# Design review: a minibinder against ComFB

The binder covers a mostly helical surface of competence protein ComFB from Bacilli, where hydrophobic side chains lie among charged and polar ones. The starting design has 63 residues and meets this surface through its first two helices. All structures and binding outcomes here are computed, not measured.

Target sequence: MAKPILKNVTEEIVLGLVRFLLQSPDYQTFCDCDDCQMTIASEALNNLPTYYVSSNDAREEAFIALKAPEQLEKINKRIITAIHTAGKKTNHKN

Starting binder sequence: QSKKELLFRKRMDLELYIISALMKGSKSKEEVIDEAARAFRKAYKMSPEEVEALLREVRAALQ

This is the structural model for those sequences.
């Protein structure tokens, strides 16, 4: 018997990508603290459609849909824009 | 919160990171996978066995 869930799969994807993009060599000049991760993620998410699901099966289907190249490119563009718009350089107060 | 939930998030994060890096076209598949494995072991404090299990699933999805 499956228990109900409520997840925004776009949010789950964005949070993971922000964490690891900020640790990549391409973005090492940007701060990767938790506050910066949340600030960047919120900026990106406010410019992306939501994908709410209420079951684990639907969650996996949403993941498959959102990993398609054209969808992932849209997500990545919003994250990259958010890094440059809302991100802070490593010399901010952390 | 469950172990299954965390494993799903780890697999999702790893797969999407690799796909995104490959879409840039600047690194070979082997280079991207090696970088992702090191980053994920550090970030999630995973044993080598756990990382290899996730990579096995992700490699199948990338084929």
């Amino acid at each position: 018997m499956a228990k109900p869930i409520l997840k925004n799969v776009t949010e789950e994807i964005v949070l993971g990508l922000v964490r690891f993009l900020l640790q990549s060599p391409d973005y090492q000049t940007f701060c990767d603290c938790d506050d910066c991760q949340m600030t960047i993620a919120s900026e990106a998410l406010n410019n992306l459609p939501t994908y709410y699901v209420s079951s684990n099966d639907a969650r996996e289907e949403a993941f498959i849909a959102l990993k398609a190249p054209e969808q992932l490119e849209k997500i990545n563009k919003r994250i990259i824009t958010a890094i440059h718009t809302a991100g802070k350089k490593t010399n901010h107060k952390n | 919160q469950s172990k299954k939930e965390l494993l799903f998030r780890k697999r999702m994060d790893l797969e999407l990171y690799i796909i995104s890096a490959l879409m840039k076209g600047s690194k070979s598949k082997e280079e991207v996978i090696d970088e992702a494995a090191r980053a994920f072991r550090k970030a999630y404090k995973m044993s080598p066995e756990e990382v290899e299990a996730l990579l096995r699933e992700v490699r199948a999805a990338l084929q």

Each mutant is built on the running best, initially the starting design, and compared with it. Swaps are always in the binder and carry forward only where stated.

## 1. Y44→I

Binder Y44, in helix 2, rests against target F20. According to the structural model, Y44→I decreases binding. Isoleucine still reaches F20, so the contacts do not explain the loss; its branching near the backbone may fit poorly.

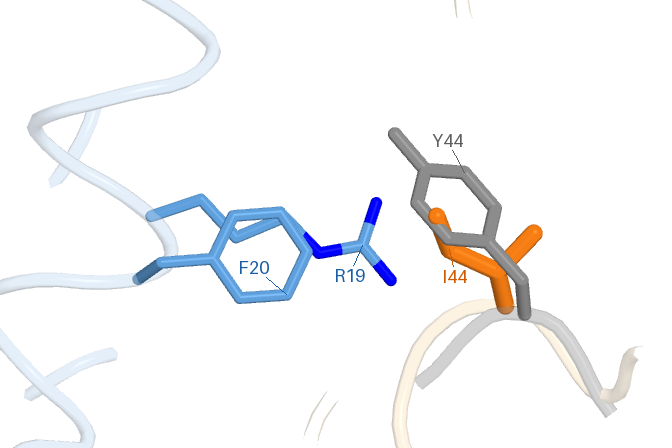
Y44→I beside target R19 and F20, with the old side chain gray, the new one orange and target residues blue. Dashes in these pictures mark polar contacts in a single prediction; the text counts only contacts that most of the models share.

## 2. A39→S

Binder A39, in helix 2, grazes target F20. The predicted binding outlook for A39→S is neutral. Serine brushes target F20 and Q23, and is probably too small to add useful packing.

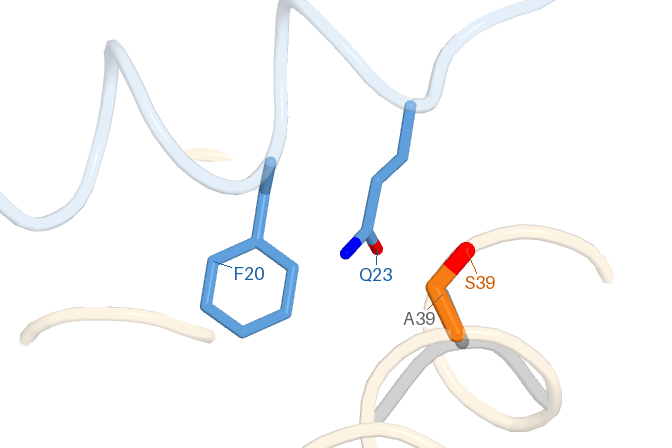
A39→S with target F20 and Q23.

## 3. A43→I

Binder A43, in helix 2, sits against target F20. Given A43→I, the model expects improved binding, and this mutant becomes the running best. Isoleucine spans target R19, F20 and Q23, likely burying surface that alanine leaves open. Binder A39 also settles onto F20, and binder K27 gains a salt bridge to target D26.

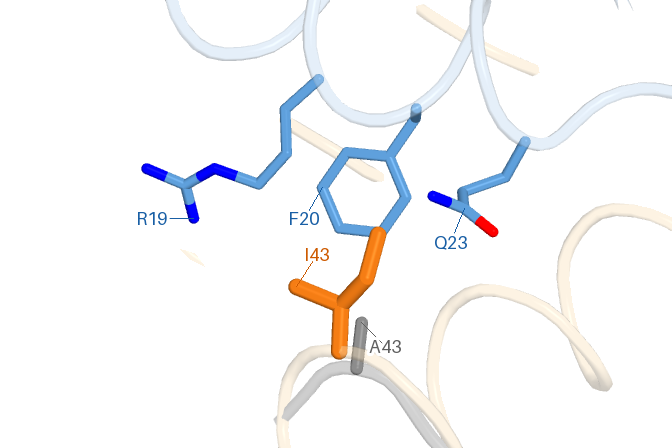
A43→I with target R19, F20 and Q23.

## 4. R9→Q

Binder R9, in helix 1, hydrogen-bonds to the backbone of target E12 and lies near the like-charged target R19. The sequence containing R9→Q is predicted to bind more loosely. Glutamine only skims target R59. In this setting, the lost hydrogen bond may outweigh the new polar contacts that binder D13 and Y44 make with R19.

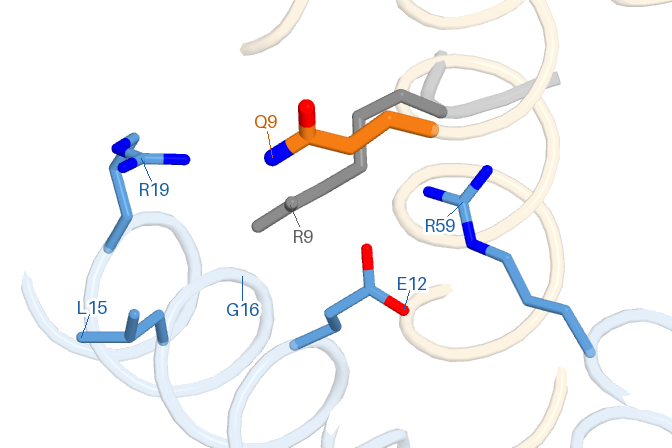
R9→Q with target E12, R19 and R59.

## 5. F8→W + M23→Q + E35→R

In helix 1, binder F8 contacts target R59 and E60, and binder M23 contacts target L72 and E73. Binder E35, in helix 2, meets target P25. According to the model, these swaps decrease binding. Tryptophan keeps R59 and hydrogen-bonds to E60, but the other new side chains make only glancing contact. Lost hydrophobic packing on L72 may contribute, though no swap is isolated.

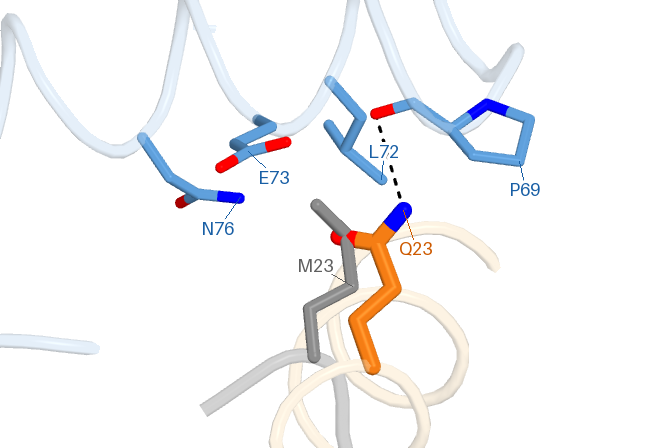
M23→Q with target P69, L72 and E73.

## 6. F8→M

Binder F8 lies across target R59 and E60. For F8→M, the computed binding outlook is negative. Methionine finds no lasting contact, suggesting that a broad ring better covers the hydrocarbon stems of these charged residues.

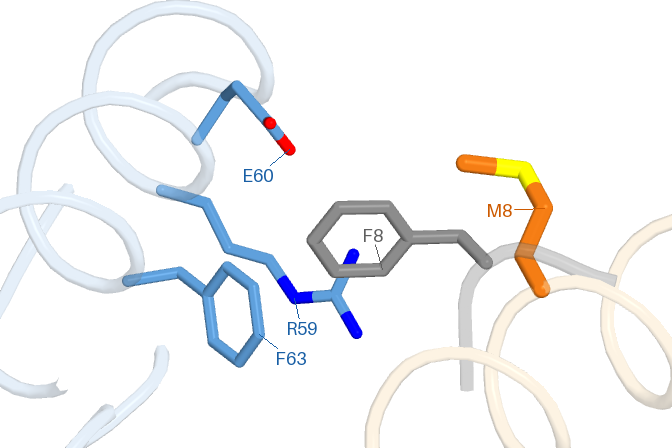
F8→M with target R59, E60 and F63.

## 7. D13→L

Binder D13, in helix 1, touches target F20. Given D13→L, the model expects essentially unaltered binding. Leucine lies on target G16 instead, while binder E5 trades its salt bridge with target R59 for a hydrogen bond to target N56. Gains and losses appear to cancel.

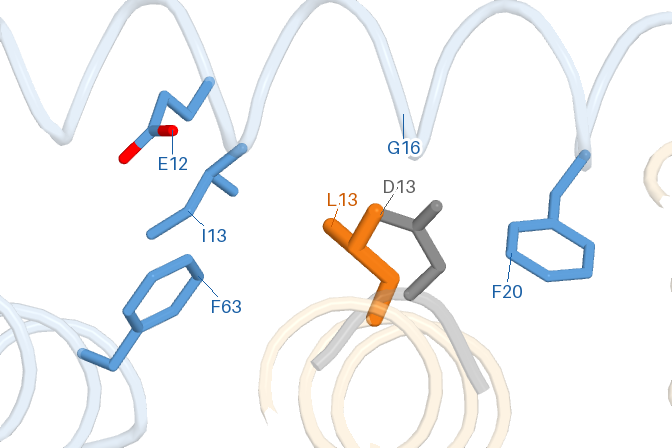
D13→L with target E12, G16 and F20.

## 8. D13→Y

Binder D13, still against target F20, now gives way to an aromatic residue. This sequence is predicted to bind less tightly. Tyrosine contacts target E12, G16 and F20 and hydrogen-bonds to the E12 backbone. Its bulk may disturb its neighbors: binder R9 ends up near the positive target K7 and R59, and binder E15 leaves target F63.

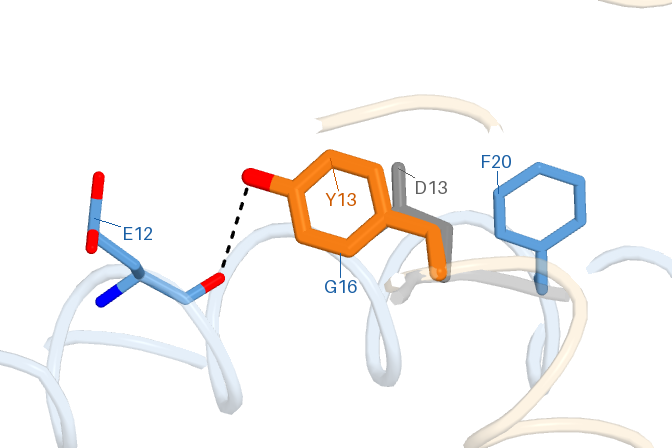
D13→Y with target E12, G16 and F20.

## 9. E15→N

Binder E15, in helix 1, leans on target F63 and K67 and forms a salt bridge with the lysine. In the model, E15→N decreases binding. Asparagine keeps only F63, and the likely cost is that a shorter, neutral side chain cannot sustain the charge pair.

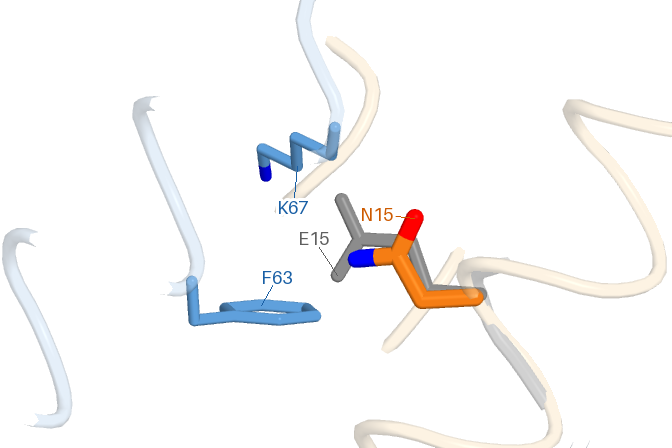
E15→N with target F63 and K67.

## 10. S20→N + K27→L + F40→M

Binder S20, in helix 1, hydrogen-bonds to target N76; binder K27, in a loop, pairs with target D26; and binder F40, in helix 2, touches target F20. The predicted outlook for the combination is neutral. Asparagine and methionine keep their partners, while leucine disengages. New salt bridges from binder E5, R11 and D13 may offset the losses, but individual effects cannot be separated.

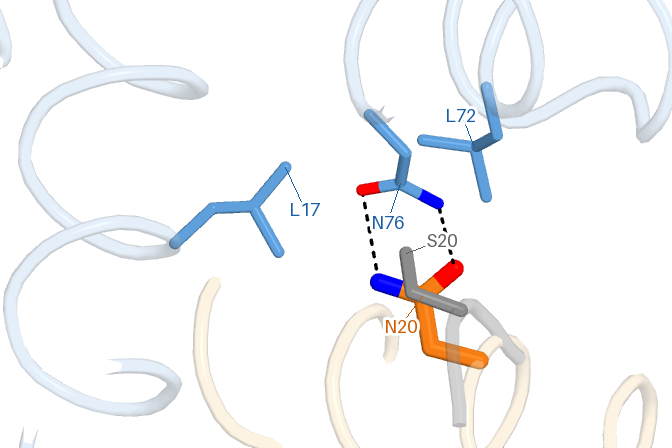
S20→N with target L17, L72 and N76.

## 11. K27→R

Binder K27 forms a salt bridge with target D26. Given K27→R, the model expects diminished binding. Arginine keeps the charge but holds no stable contact. Binder E35 and K42 also lose target P25 and Q23, respectively, so the cost may reflect wider loosening of this edge.

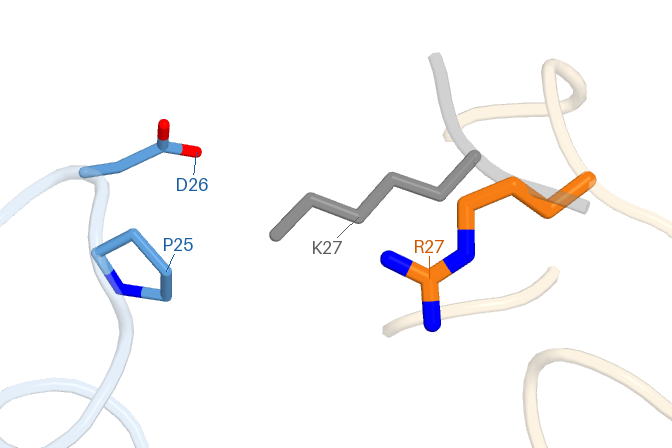
K27→R with target P25 and D26.

## 12. Y17→V + A39→H + K42→Y

Binder Y17, in helix 1, covers target F20 and L21. In helix 2, binder A39 touches F20 and binder K42 hydrogen-bonds to target Q23. The sequence containing all three swaps is predicted to bind more loosely. Valine retains only F20, histidine shifts to Q23, and the new tyrosine has no settled partner. Thinner coverage around F20 is a plausible cause, though no single swap can be blamed.

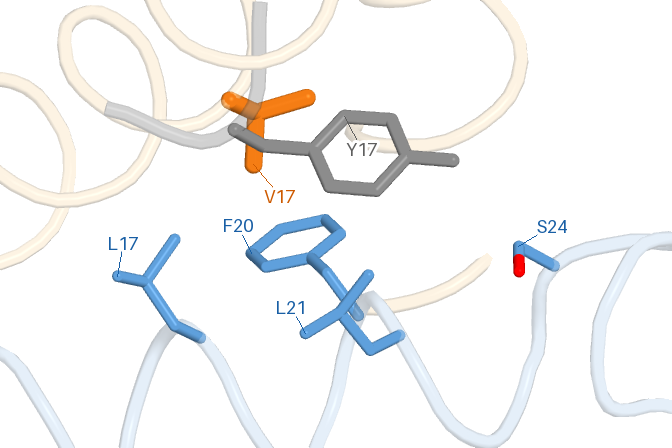
Y17→V with target L17, F20, L21 and S24.

## 13. A39→I + F40→A + A61→S

Binder A39 and F40 both touch target F20, while binder A61, in helix 3, has no consistent contact. According to the model, these swaps greatly increase binding, and all three join the running best.

Isoleucine reaches target F20, Q23 and S24, alanine still meets F20, and serine just brushes target K67. Helix 1 gains packing too, with binder R9, D13 and L14 against target E12, G16 and F20, respectively. Moving bulk from position 40 to 39 may seat both helices more closely, but the credit belongs to the set. The gain comes despite the loss of binder K27's salt bridge.

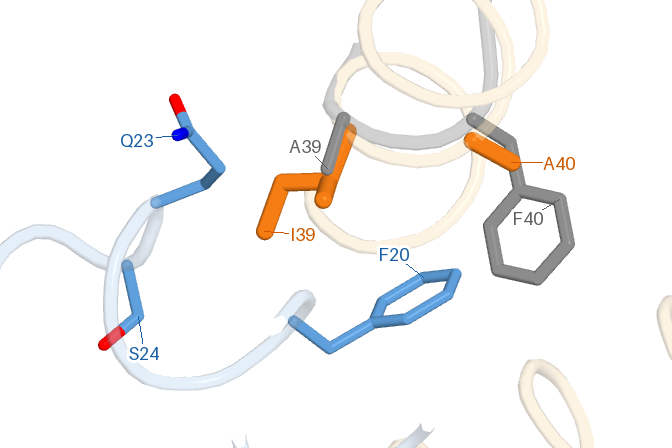
A39→I + F40→A with target F20, Q23 and S24.

## 14. S20→T

Binder S20 hydrogen-bonds to target N76. The sequence containing S20→T is predicted to bind about as tightly. Threonine gives up that bond and nestles against target L17, L72 and N76, while binder M23 loses L72. The exchange looks roughly even.

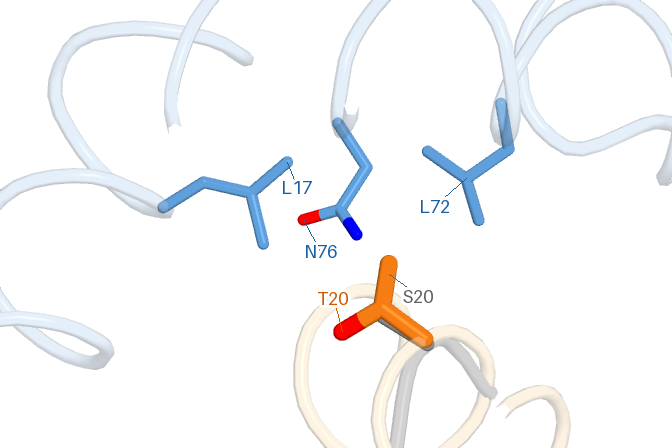
S20→T with target L17, L72 and N76.

## 15. I19→L

Binder I19, in helix 1, contacts target K67 and L72. In the model, I19→L leaves binding largely unaffected. Leucine keeps only K67, but binder L16 picks up target L17, which may compensate.

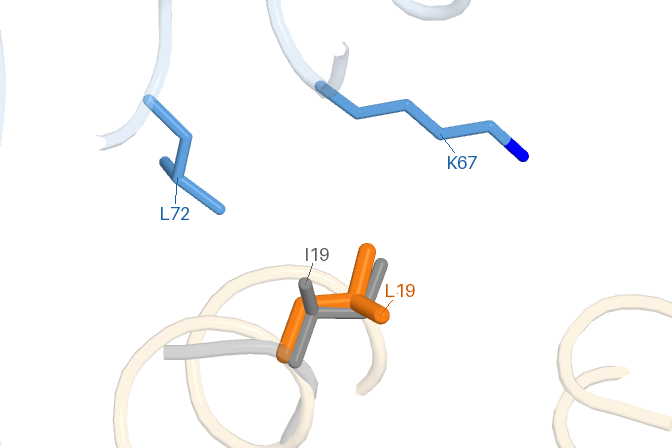
I19→L with target K67 and L72.

## 16. R9→Q

Binder R9 now engages target E12 through packing, a salt bridge and a hydrogen bond to its backbone. Here the computed outlook for R9→Q is neutral. Glutamine hydrogen-bonds to target R59, which it only skims in mutant 4. That replacement contact may explain why the same swap is tolerated in this setting.

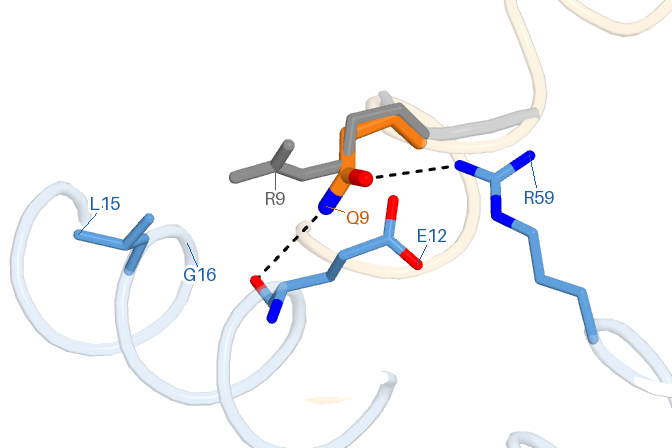
R9→Q with target E12, G16 and R59.

## 17. Y44→M

Binder Y44 still rests on target F20. Given Y44→M, the model expects improved binding, and the swap is kept. Methionine also contacts F20; elsewhere, binder F8 gains target F63, and binder E5 moves from target R59 to N56. A flexible, unbranched chain may fit F20 better than tyrosine or isoleucine, although mutant 1 tests isoleucine among different neighbors.

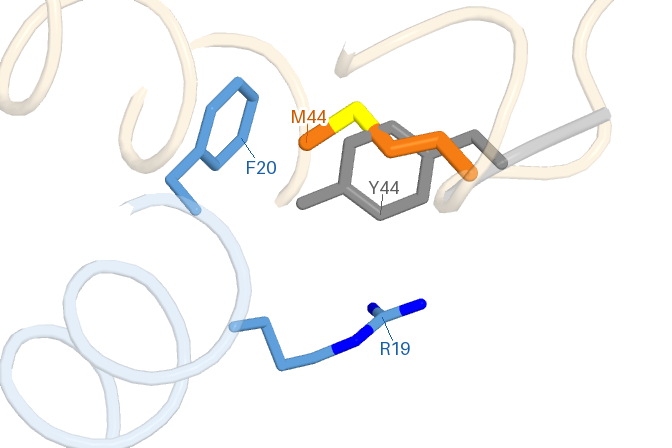
Y44→M with target R19 and F20.

## What this target wants from a binder

The best design overall is mutant 17, carrying A39→I + F40→A + A43→I + Y44→M + A61→S. It is predicted to bind far better than the start, and its interface is modelled with confidence.

Final binder sequence: QSKKELLFRKRMDLELYIISALMKGSKSKEEVIDEAARIARKIMKMSPEEVEALLREVRASLQ

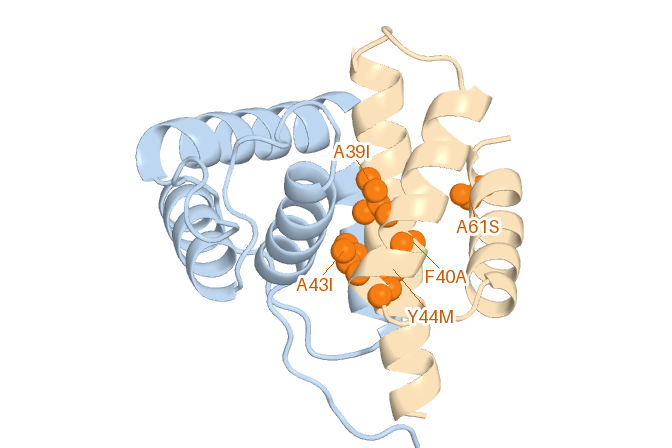
The final complex, with the target pale blue, the binder pale orange and side chains that differ from the start as orange spheres.

The predictions favor a fitted hydrophobic cover around target F20. On binder helix 2, this means isoleucine at 43, methionine at 44, and isoleucine at 39 beside alanine at 40, a pairing tested only together with A61→S. Binder D13, L14 and Y17 complete the cover from helix 1.

Along helix 1, the predictions favor an aromatic ring at 8, against target R59, E60 and F63, and glutamate at 15, opposite target K67. Binder M12, L16, I19 and M23 form a hydrophobic strip over target I13, F63 and L72, though positions 12 and 16 are untested. Binder position 19 accepts leucine and position 20 accepts threonine, while tolerance at 9 depends on the surrounding design.

The swaps to avoid, as modelled, are methionine at binder position 8, tyrosine at 13, asparagine at 15, arginine at 27 and, at least in the starting design, isoleucine at 44. The salt bridge from binder K27 appears expendable when packing around target F20 improves.